Reading a Nanobody Interface on a Bacterial TNT Domain-Containing Protein

The starting design is a nanobody of 112 residues, and the model finds no reliable way to seat it on its target, a bacterial TNT domain-containing protein. All structures and binding outcomes here are computed, not measured.

Target sequence: MKLPVGTLVDRYGYPGGTFVSPVGTPYPMRALPPGSNQKPYTIYKVLKPIDNVAASKIMPWFGEIGLGIQYELPKSVKSYIEAEHLEEVKIGNVKN

Starting design: EVQLVESGGGLVQAGGSLRLSCVASGIIIRNSLMAWYRQPPGNERDWVATIFRELILYADSVKGRFTVSRDNAKNTLYLQMNSLEPEDTATYYCWDQNNNIWGQGTLVTVSS

In silico complex, binder last:
């Protein structure tokens, strides 16, 4: 799918990764590895459309329920920031 | 089935005001990640604003003139447009990001 300008996504992790979720996806529905909520939590806004994004429902994993929507970007979050397709939304360190 | 229906568009003089509505069914708008977009005649769809809970973001071109709000009892998202300019002429759409559902749009025409 294509993520249009103004899309909001978030991530527990560093910009080197390729996975993001719709902002506010409940933490258990992300089925992330143990300790992931100790990593930086960041919200990103799409500035230019991002093509070829894979959107999928996450399977139960790591003892978590899963079933949240996950976006897999073709390139890292860092790459899209450098290309001005993404920007960090400055609202402090917001945790779910 | 998620469905979004925009209304409230029409013809308005420059400097005027208009309020658009987006009535949702199949979702609860209170916790939804929603946005307003507009498509000027002959142009691509442009982002206007995004709302998620208390987080509201606006495009620079509409800041201070447009306000997003919602009425949870009516399951409705609003776009209050003030100080309208001819450049605001477009079809306005609401978008539910989680479900990737768009409304059919409502036309706003701002004459000088």
């Amino acid at each position: 799918m294509k993520l249009p300008v103004g899309t909001l996504v978030d991530r527990y992790g560093y910009p080197g990764g390729t996975f993001v979720s719709p902002v506010g996806t409940p933490y258990p529905m992300r089925a992330l590895p143990p300790g992931s909520n100790q990593k930086p939590y960041t919200i990103y806004k799409v500035l230019k459309p991002i093509d070829n994004v894979a959107a999928s429902k996450i399977m139960p994993w790591f003892g978590e329920i899963g079933l949240g929507i996950q976006y897999e970007l073709p390139k890292s979050v860092k790459s899209y920031i450098e290309a001005e397709h993404l920007e960090e939304v400055k609202i402090g360190n917001v945790k779910n | 089935e998620v469905q979004l229906v925009e209304s409230g568009g029409g013809l308005v003089q420059a400097g005027g005001s208009l309020r658009l509505s987006c009535v949702a069914s199949g979702i609860i708008i209170r916790n939804s990640l929603m946005a307003w977009y507009r498509q000027p005649p002959g142009n691509e769809r442009d982002w206007v604003a995004t709302i998620f809970r208390e987080l509201i973001l606006y495009a620079d071109s509409v800041k201070g003139r447009f306000t997003v709000s919602r009425d949870n009892a009516k399951n409705t998202l609003y776009l209050q447009m003030n100080s309208l300019e001819p450049e605001d002429t477009a079809t306005y759409y609401c978008w539910d990001q989680n479900n990737n559902i768009w409304g059919q749009g409502t036309l706003v025409t701002v004459s000088s």

Residues are numbered sequentially along each chain, without an antibody numbering scheme. Substitutions are always in the nanobody, and each candidate is built from and compared with the running best, initially the starting design.

1. What happens when L33F in CDR1 joins T50S and F52I in CDR2, all at positions with no established contacts? Result: The candidate is less likely to bind, by the model. It still has no dependable placement, so contacts cannot explain the decline.

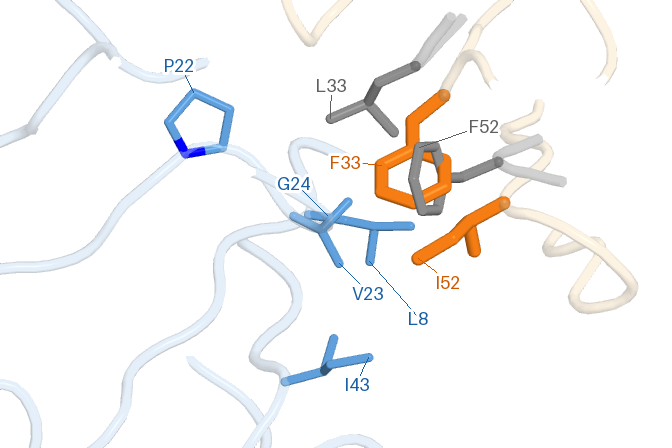
F52I and L33F near target Leu8, Val23 and Gly24, with old side chains gray, new ones orange and target residues blue. Each close-up shows one of several predicted models, with close polar atoms joined by dashes; the discussion ignores those that don't recur across predictions.

2. Gln97 in CDR3 has no known partner either. How does Q97H fare? Result: The modelled interaction gets weaker. The binding mode remains uncertain and offers no structural reason.

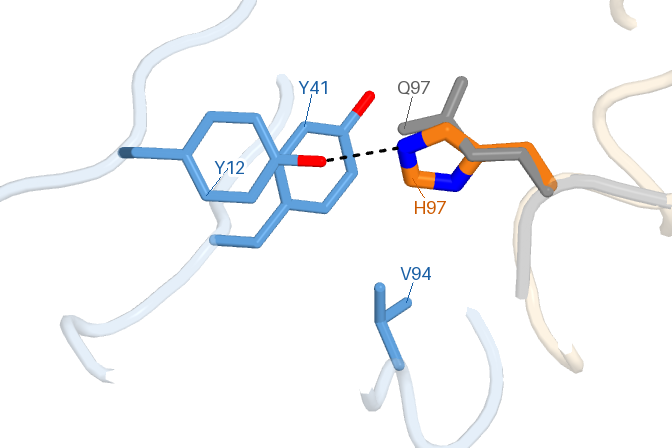
Q97H near target Tyr12, Tyr41 and Val94, with the old binder laid onto the new pose.

3. What does the more flexible side chain of L55M do in CDR2, where Leu55 has no defined contacts? Result: Binding becomes less likely, by the model. The nanobody again fails to settle, leaving the cause unclear.

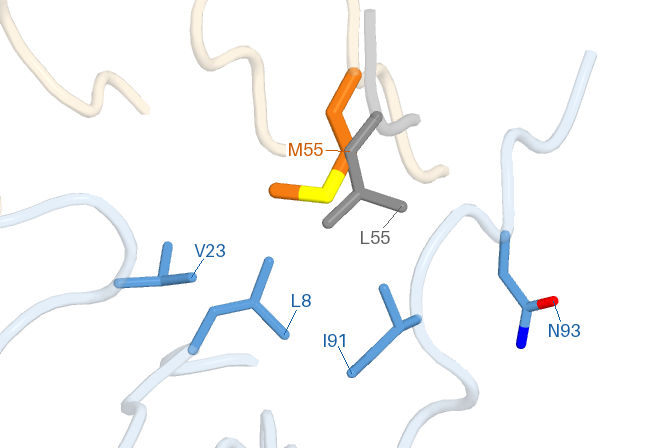
L55M near target Leu8, Val23 and Ile91.

4. Leu33 in CDR1 is hydrophobic and has no assigned partner. What follows from making it polar with L33Q? Result: The modelled interaction gets stronger, and this candidate becomes the running best. A credible pose appears, with Gln33 hydrogen-bonding to the backbone of target Leu8 and resting against Leu8 and Val23. Its amide probably anchors the nanobody to this strand through a bond that neither leucine nor phenylalanine side chains can make.

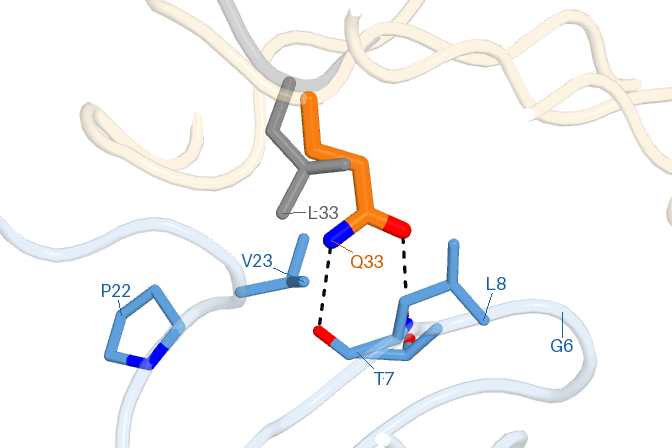
L33Q near target Thr7, Leu8 and Val23.

5. In CDR3, Gln97 now lies against target Thr7 and Pro22 and hydrogen-bonds to the Leu8 backbone, while Asn100 has no lasting contact. What do Q97H and N100Q do together? Result: The pair makes binding more likely, by the model, and both substitutions are kept. His97 meets Pro22 and Tyr71 and hydrogen-bonds to the latter, Gln100 grazes target Met1 and Tyr71, and nanobody Trp95 loses touch with target Pro4. A polar ring plausibly suits this proline and tyrosine patch. Q97H alone was unfavorable before Gln33 arrived, so either its value depends on context or N100Q supplies the gain.

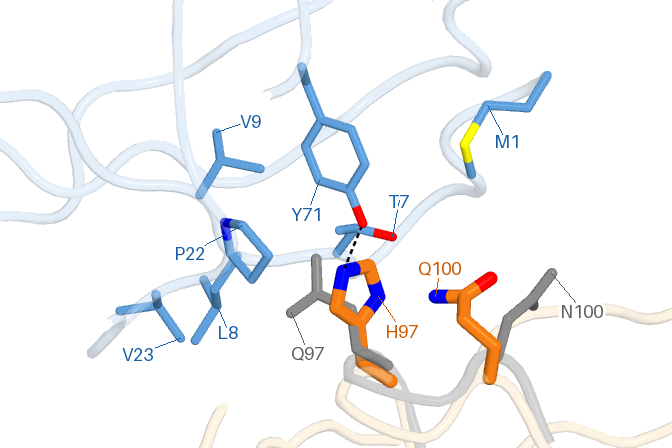
Q97H and N100Q near target Met1, Pro22 and Tyr71.

6. Ile29 in CDR1 stays clear of the target, while in CDR2 Phe52 covers target Val23 and Gly24, and Leu57 touches Leu8 and Lys45. How do I29V, F52W and L57T compare? Result: The modelled interaction strengthens, and all three pass into the running best. Val29 remains free, Trp52 covers the same loop, and Thr57 gives up Leu8 but hydrogen-bonds to Lys45. The broader ring and the hydroxyl beside a lysine could each help, though neither is isolated.

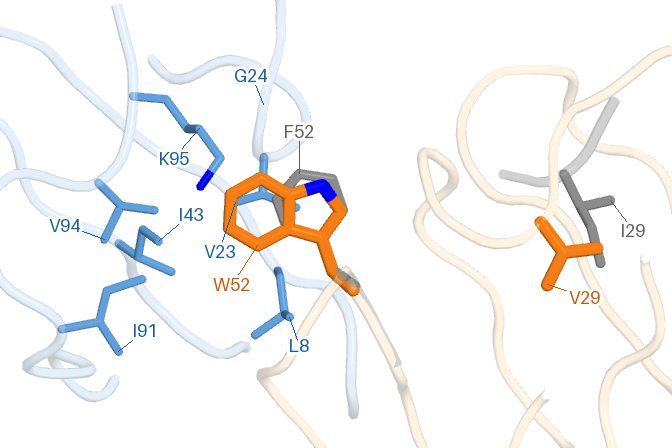
F52W and I29V, with target Val23, Gly24 and Ile43.

7. Within CDR2, Arg53 has no steady partner, Leu55 contacts target Leu8, Ile43 and Val89, and Thr57 bonds to Lys45. What comes of R53Y, L55I and T57I? Result: This candidate is less likely to bind, by the model. Tyr53 finds no partner, Ile55 touches Val89 and Val94, and Ile57 meets Gly6, Leu8 and Lys45 without a hydrogen bond. Nanobody His97 also stops resting on Pro22 and Tyr71. The new nonpolar contacts apparently fail to offset these losses.

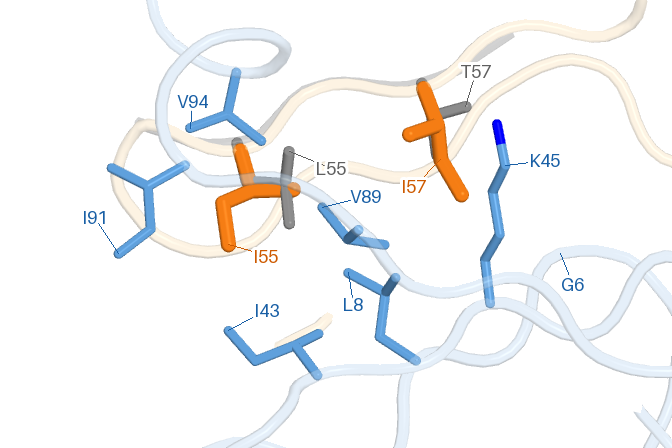
L55I and T57I near target Leu8, Lys45 and Val89.

8. Asn98 in CDR3 only brushes target Pro22 and Ile69. What does the hydrophobic substitution N98L do? Result: The modelled interaction is essentially unchanged, and Asn98 stays. Leu98 merely grazes Ile69, probably burying too little surface to matter.

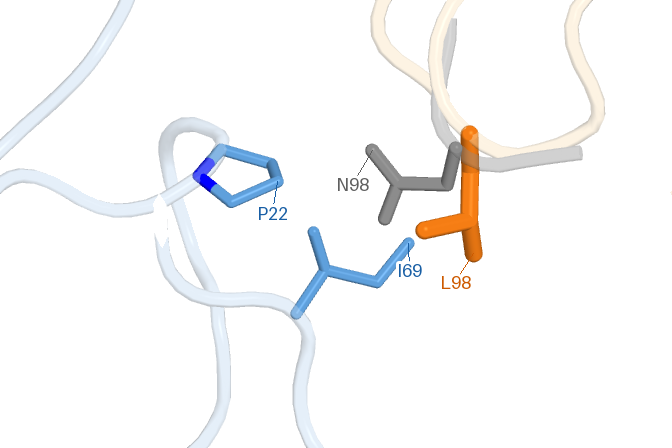
N98L near target Pro22 and Ile69.

9. How does the nanobody respond to R53N, T57R and N98S, which replace a free arginine, the partner of target Lys45 and the light contact with Pro22 and Ile69? Result: The model rates binding as less likely. Asn53 and Ser98 make no lasting contact, and Arg57 lies against Lys45 and Val94 without the hydrogen bond. Losing that bond and putting like charges together may both cost something.

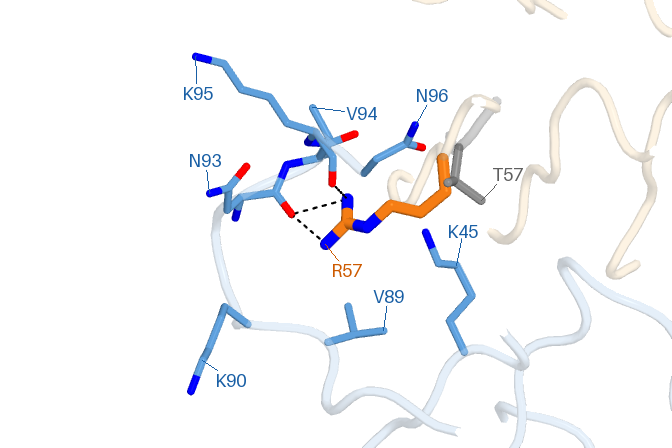
T57R near target Lys45, Val89 and Val94.

10. Ile28 and Asn31 in CDR1 have no stable contact with the target. What is the effect of I28T with N31I? Result: The candidate is about as likely to bind, by the model, and is not adopted. Both new side chains also stay off the target, which fits the flat outcome.

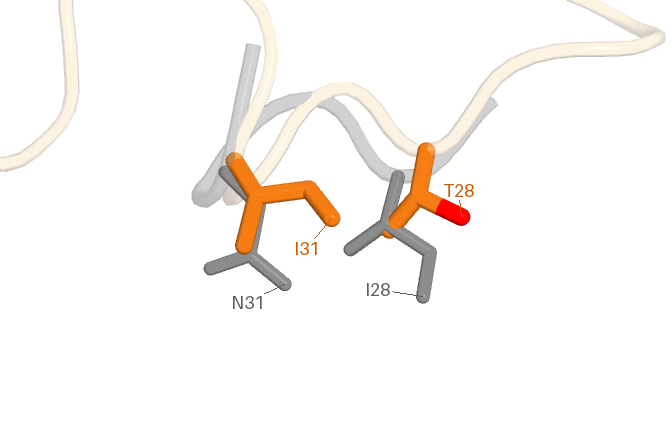
I28T and N31I, with no target residue close enough to draw.

11. What about N31I alone, replacing that unengaged asparagine? Result: Again the modelled interaction holds level, and the running best stands. Ile31 touches nothing consistently, so the previous pair is unlikely to hide large opposing effects.

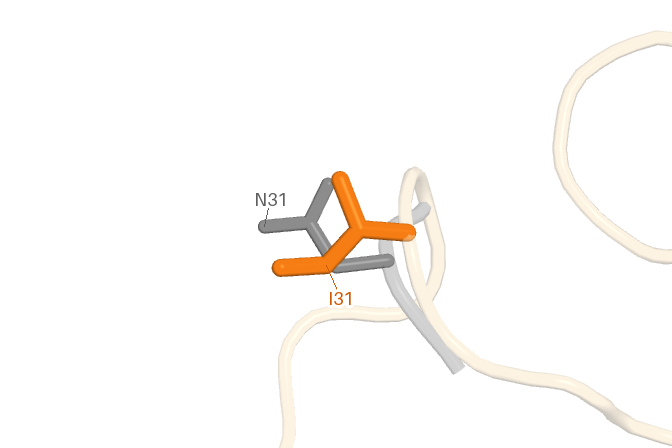
N31I, with no target residue near enough to show.

12. Thr50 in CDR2 hydrogen-bonds to the backbone of target Gly6 and touches Leu8, Trp52 covers Val23 and Gly24, and Asn98 skims Pro22 and Ile69. What do T50I, W52L and N98A bring? Result: The modelled interaction gets much weaker. The nanobody can no longer be placed reliably. Removing the hydroxyl and the large ring together may strip away too much support, although their shares cannot be separated.

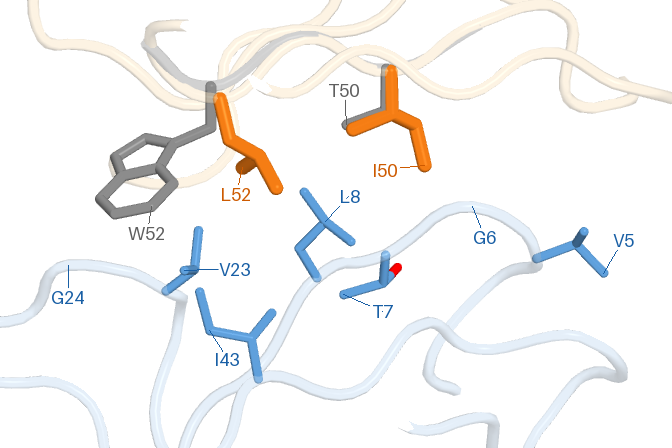
W52L and T50I near target Gly6, Leu8 and Val23, with the variant laid onto the earlier design's pose.

13. Arg53 remains unpartnered, and Asn98 lightly meets target Pro22 and Ile69. How do R53K and N98T fare? Result: By the model, the candidate is less likely to bind. Neither new residue holds a contact, while nanobody Leu55 gains one with target Val94. These small changes do not clearly explain the decline.

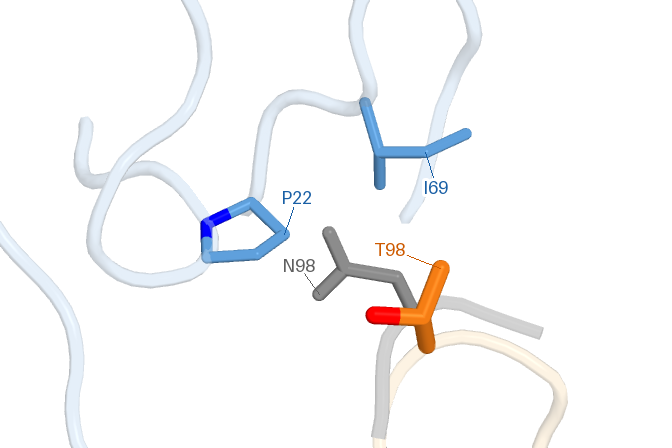
N98T near target Pro22 and Ile69.

14. What happens when W52K replaces the ring over target Val23 and Gly24, and N98V replaces the asparagine beside Pro22 and Ile69? Result: Binding is far less likely, by the model. Lys52 touches Val23 and hydrogen-bonds to its backbone, and Val98 grazes Ile69, but the pose moves. Nanobody Gln33 loses Val23, and Leu55 loses Leu8 and Val89. A slender, charged chain probably cannot brace the interface as a flat ring does, though N98V may contribute.

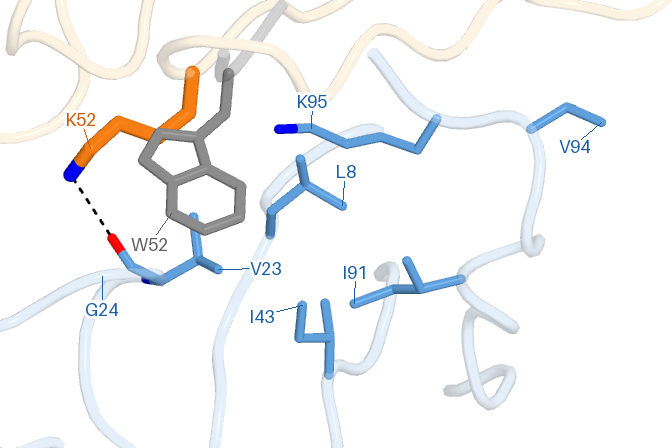
W52K near target Leu8, Val23 and Gly24.

15. Trp52 rests on target Val23 and Gly24, Arg53 is free, and Thr57 bonds to Lys45. What is the outcome of W52Y, R53G and T57V? Result: The modelled interaction weakens. Tyr52 keeps the loop contacts and adds a hydrogen bond to the Gly24 backbone, Gly53 makes no contact, and Val57 touches Leu8 and Lys45. Valine resembles threonine without its hydroxyl, making the lost Lys45 bond a suspect, alongside the smaller ring and glycine's flexibility.

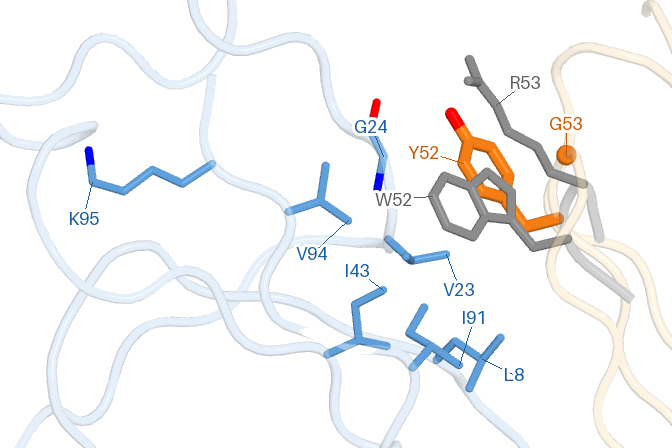
W52Y and R53G near target Val23 and Gly24.

16. Ile28, Asn31 and Met34 in CDR1 all lack steady target contacts. What do I28T, N31I and M34L do as a set? Result: The candidate is more likely to bind, by the model, and all three substitutions carry forward. None of the new residues engages the target. Since the first two were neutral together, M34L appears to make the difference, at least in their company. Position 34 usually faces a nanobody's core, so leucine may steady neighboring Gln33, but the contacts do not show this.

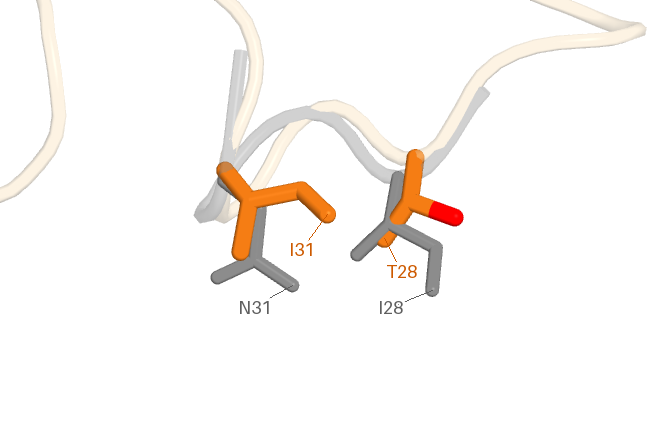
I28T and N31I, with no target residue within drawing range.

17. His97 sits against target Pro22 and hydrogen-bonds to Tyr71, while Asn98 brushes Pro22 and Ile69. How do H97L and N98M compare? Result: A weaker modelled interaction follows. Leu97 touches Thr7 and Pro22 but leaves Tyr71, and Met98 settles against Pro22 and Ile69. The added nonpolar contact seems a poor exchange for histidine's ring and hydrogen bond.

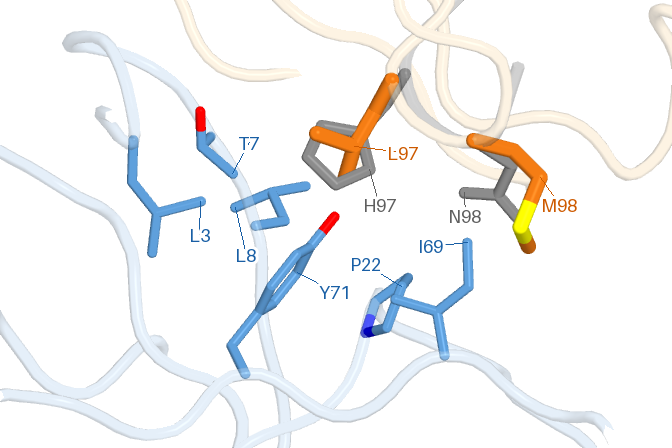
H97L and N98M near target Pro22, Ile69 and Tyr71.

18. Thr50 bonds to the backbone of target Gly6, Leu55 contacts Leu8 and Val89, and Thr57 bonds to Lys45. What results from T50R, L55F and T57I? Result: The model finds this candidate much less likely to bind. No trustworthy pose remains. Both hydroxyls are gone, and the bulkier arginine and phenylalanine may crowd the target's strands, but no single substitution can be blamed.

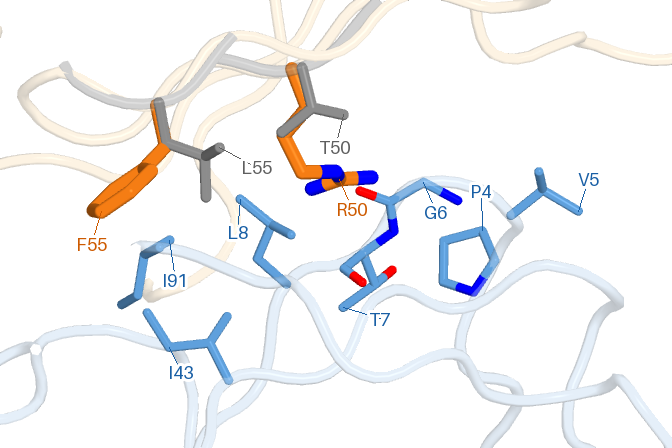
T50R and L55F near target Gly6, Leu8 and Ile43.

The best design overall is candidate 16, carrying I28T, I29V, N31I, L33Q, M34L, F52W, L57T, Q97H and N100Q. Its predicted interface is confident, and by the model it is far more likely to bind than the starting design.

Final design: EVQLVESGGGLVQAGGSLRLSCVASGITVRISQLAWYRQPPGNERDWVATIWRELITYADSVKGRFTVSRDNAKNTLYLQMNSLEPEDTATYYCWDHNNQIWGQGTLVTVSS

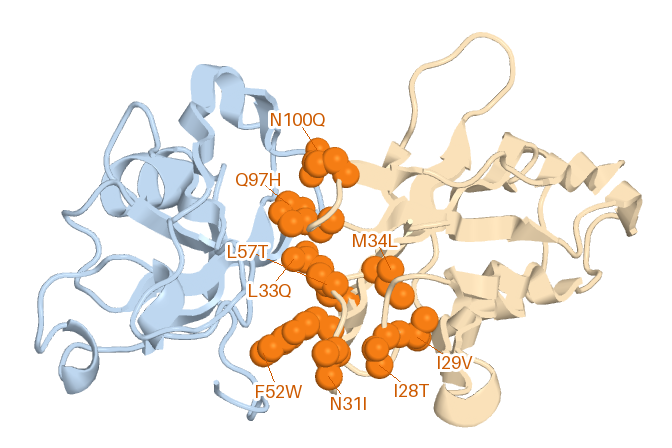
The whole final complex, with the target pale blue, the binder pale orange and side chains that differ from the start as orange spheres.

On this target, the predictions favor polar side chains that meet the backbone from Val5 to Leu8. Nanobody Gln33, the best-isolated gain, bonds to Leu8, Thr50 to Gly6, and framework Tyr37 to Val5. Nonpolar contacts surround these bonds: framework Trp47 against target Val5 and Gly6, Leu55 against Leu8 and Val89, and a broad aromatic ring, Trp52, over Val23 and Gly24. The predictions also favor a small hydroxyl side chain at nanobody position 57 for target Lys45, and a hydrogen-bonding ring at 97 for Pro22 and Tyr71. Away from the interface, Leu34 appears helpful, while changes at 98 bring no evident gain.

The predictions disfavor giving up the threonines at 50 and 57, replacing the ring at 52 with leucine or lysine, and exchanging Leu55, Arg53 or His97 for the alternatives tried. Most of these warnings come from combined substitutions, so they are less certain for any one position.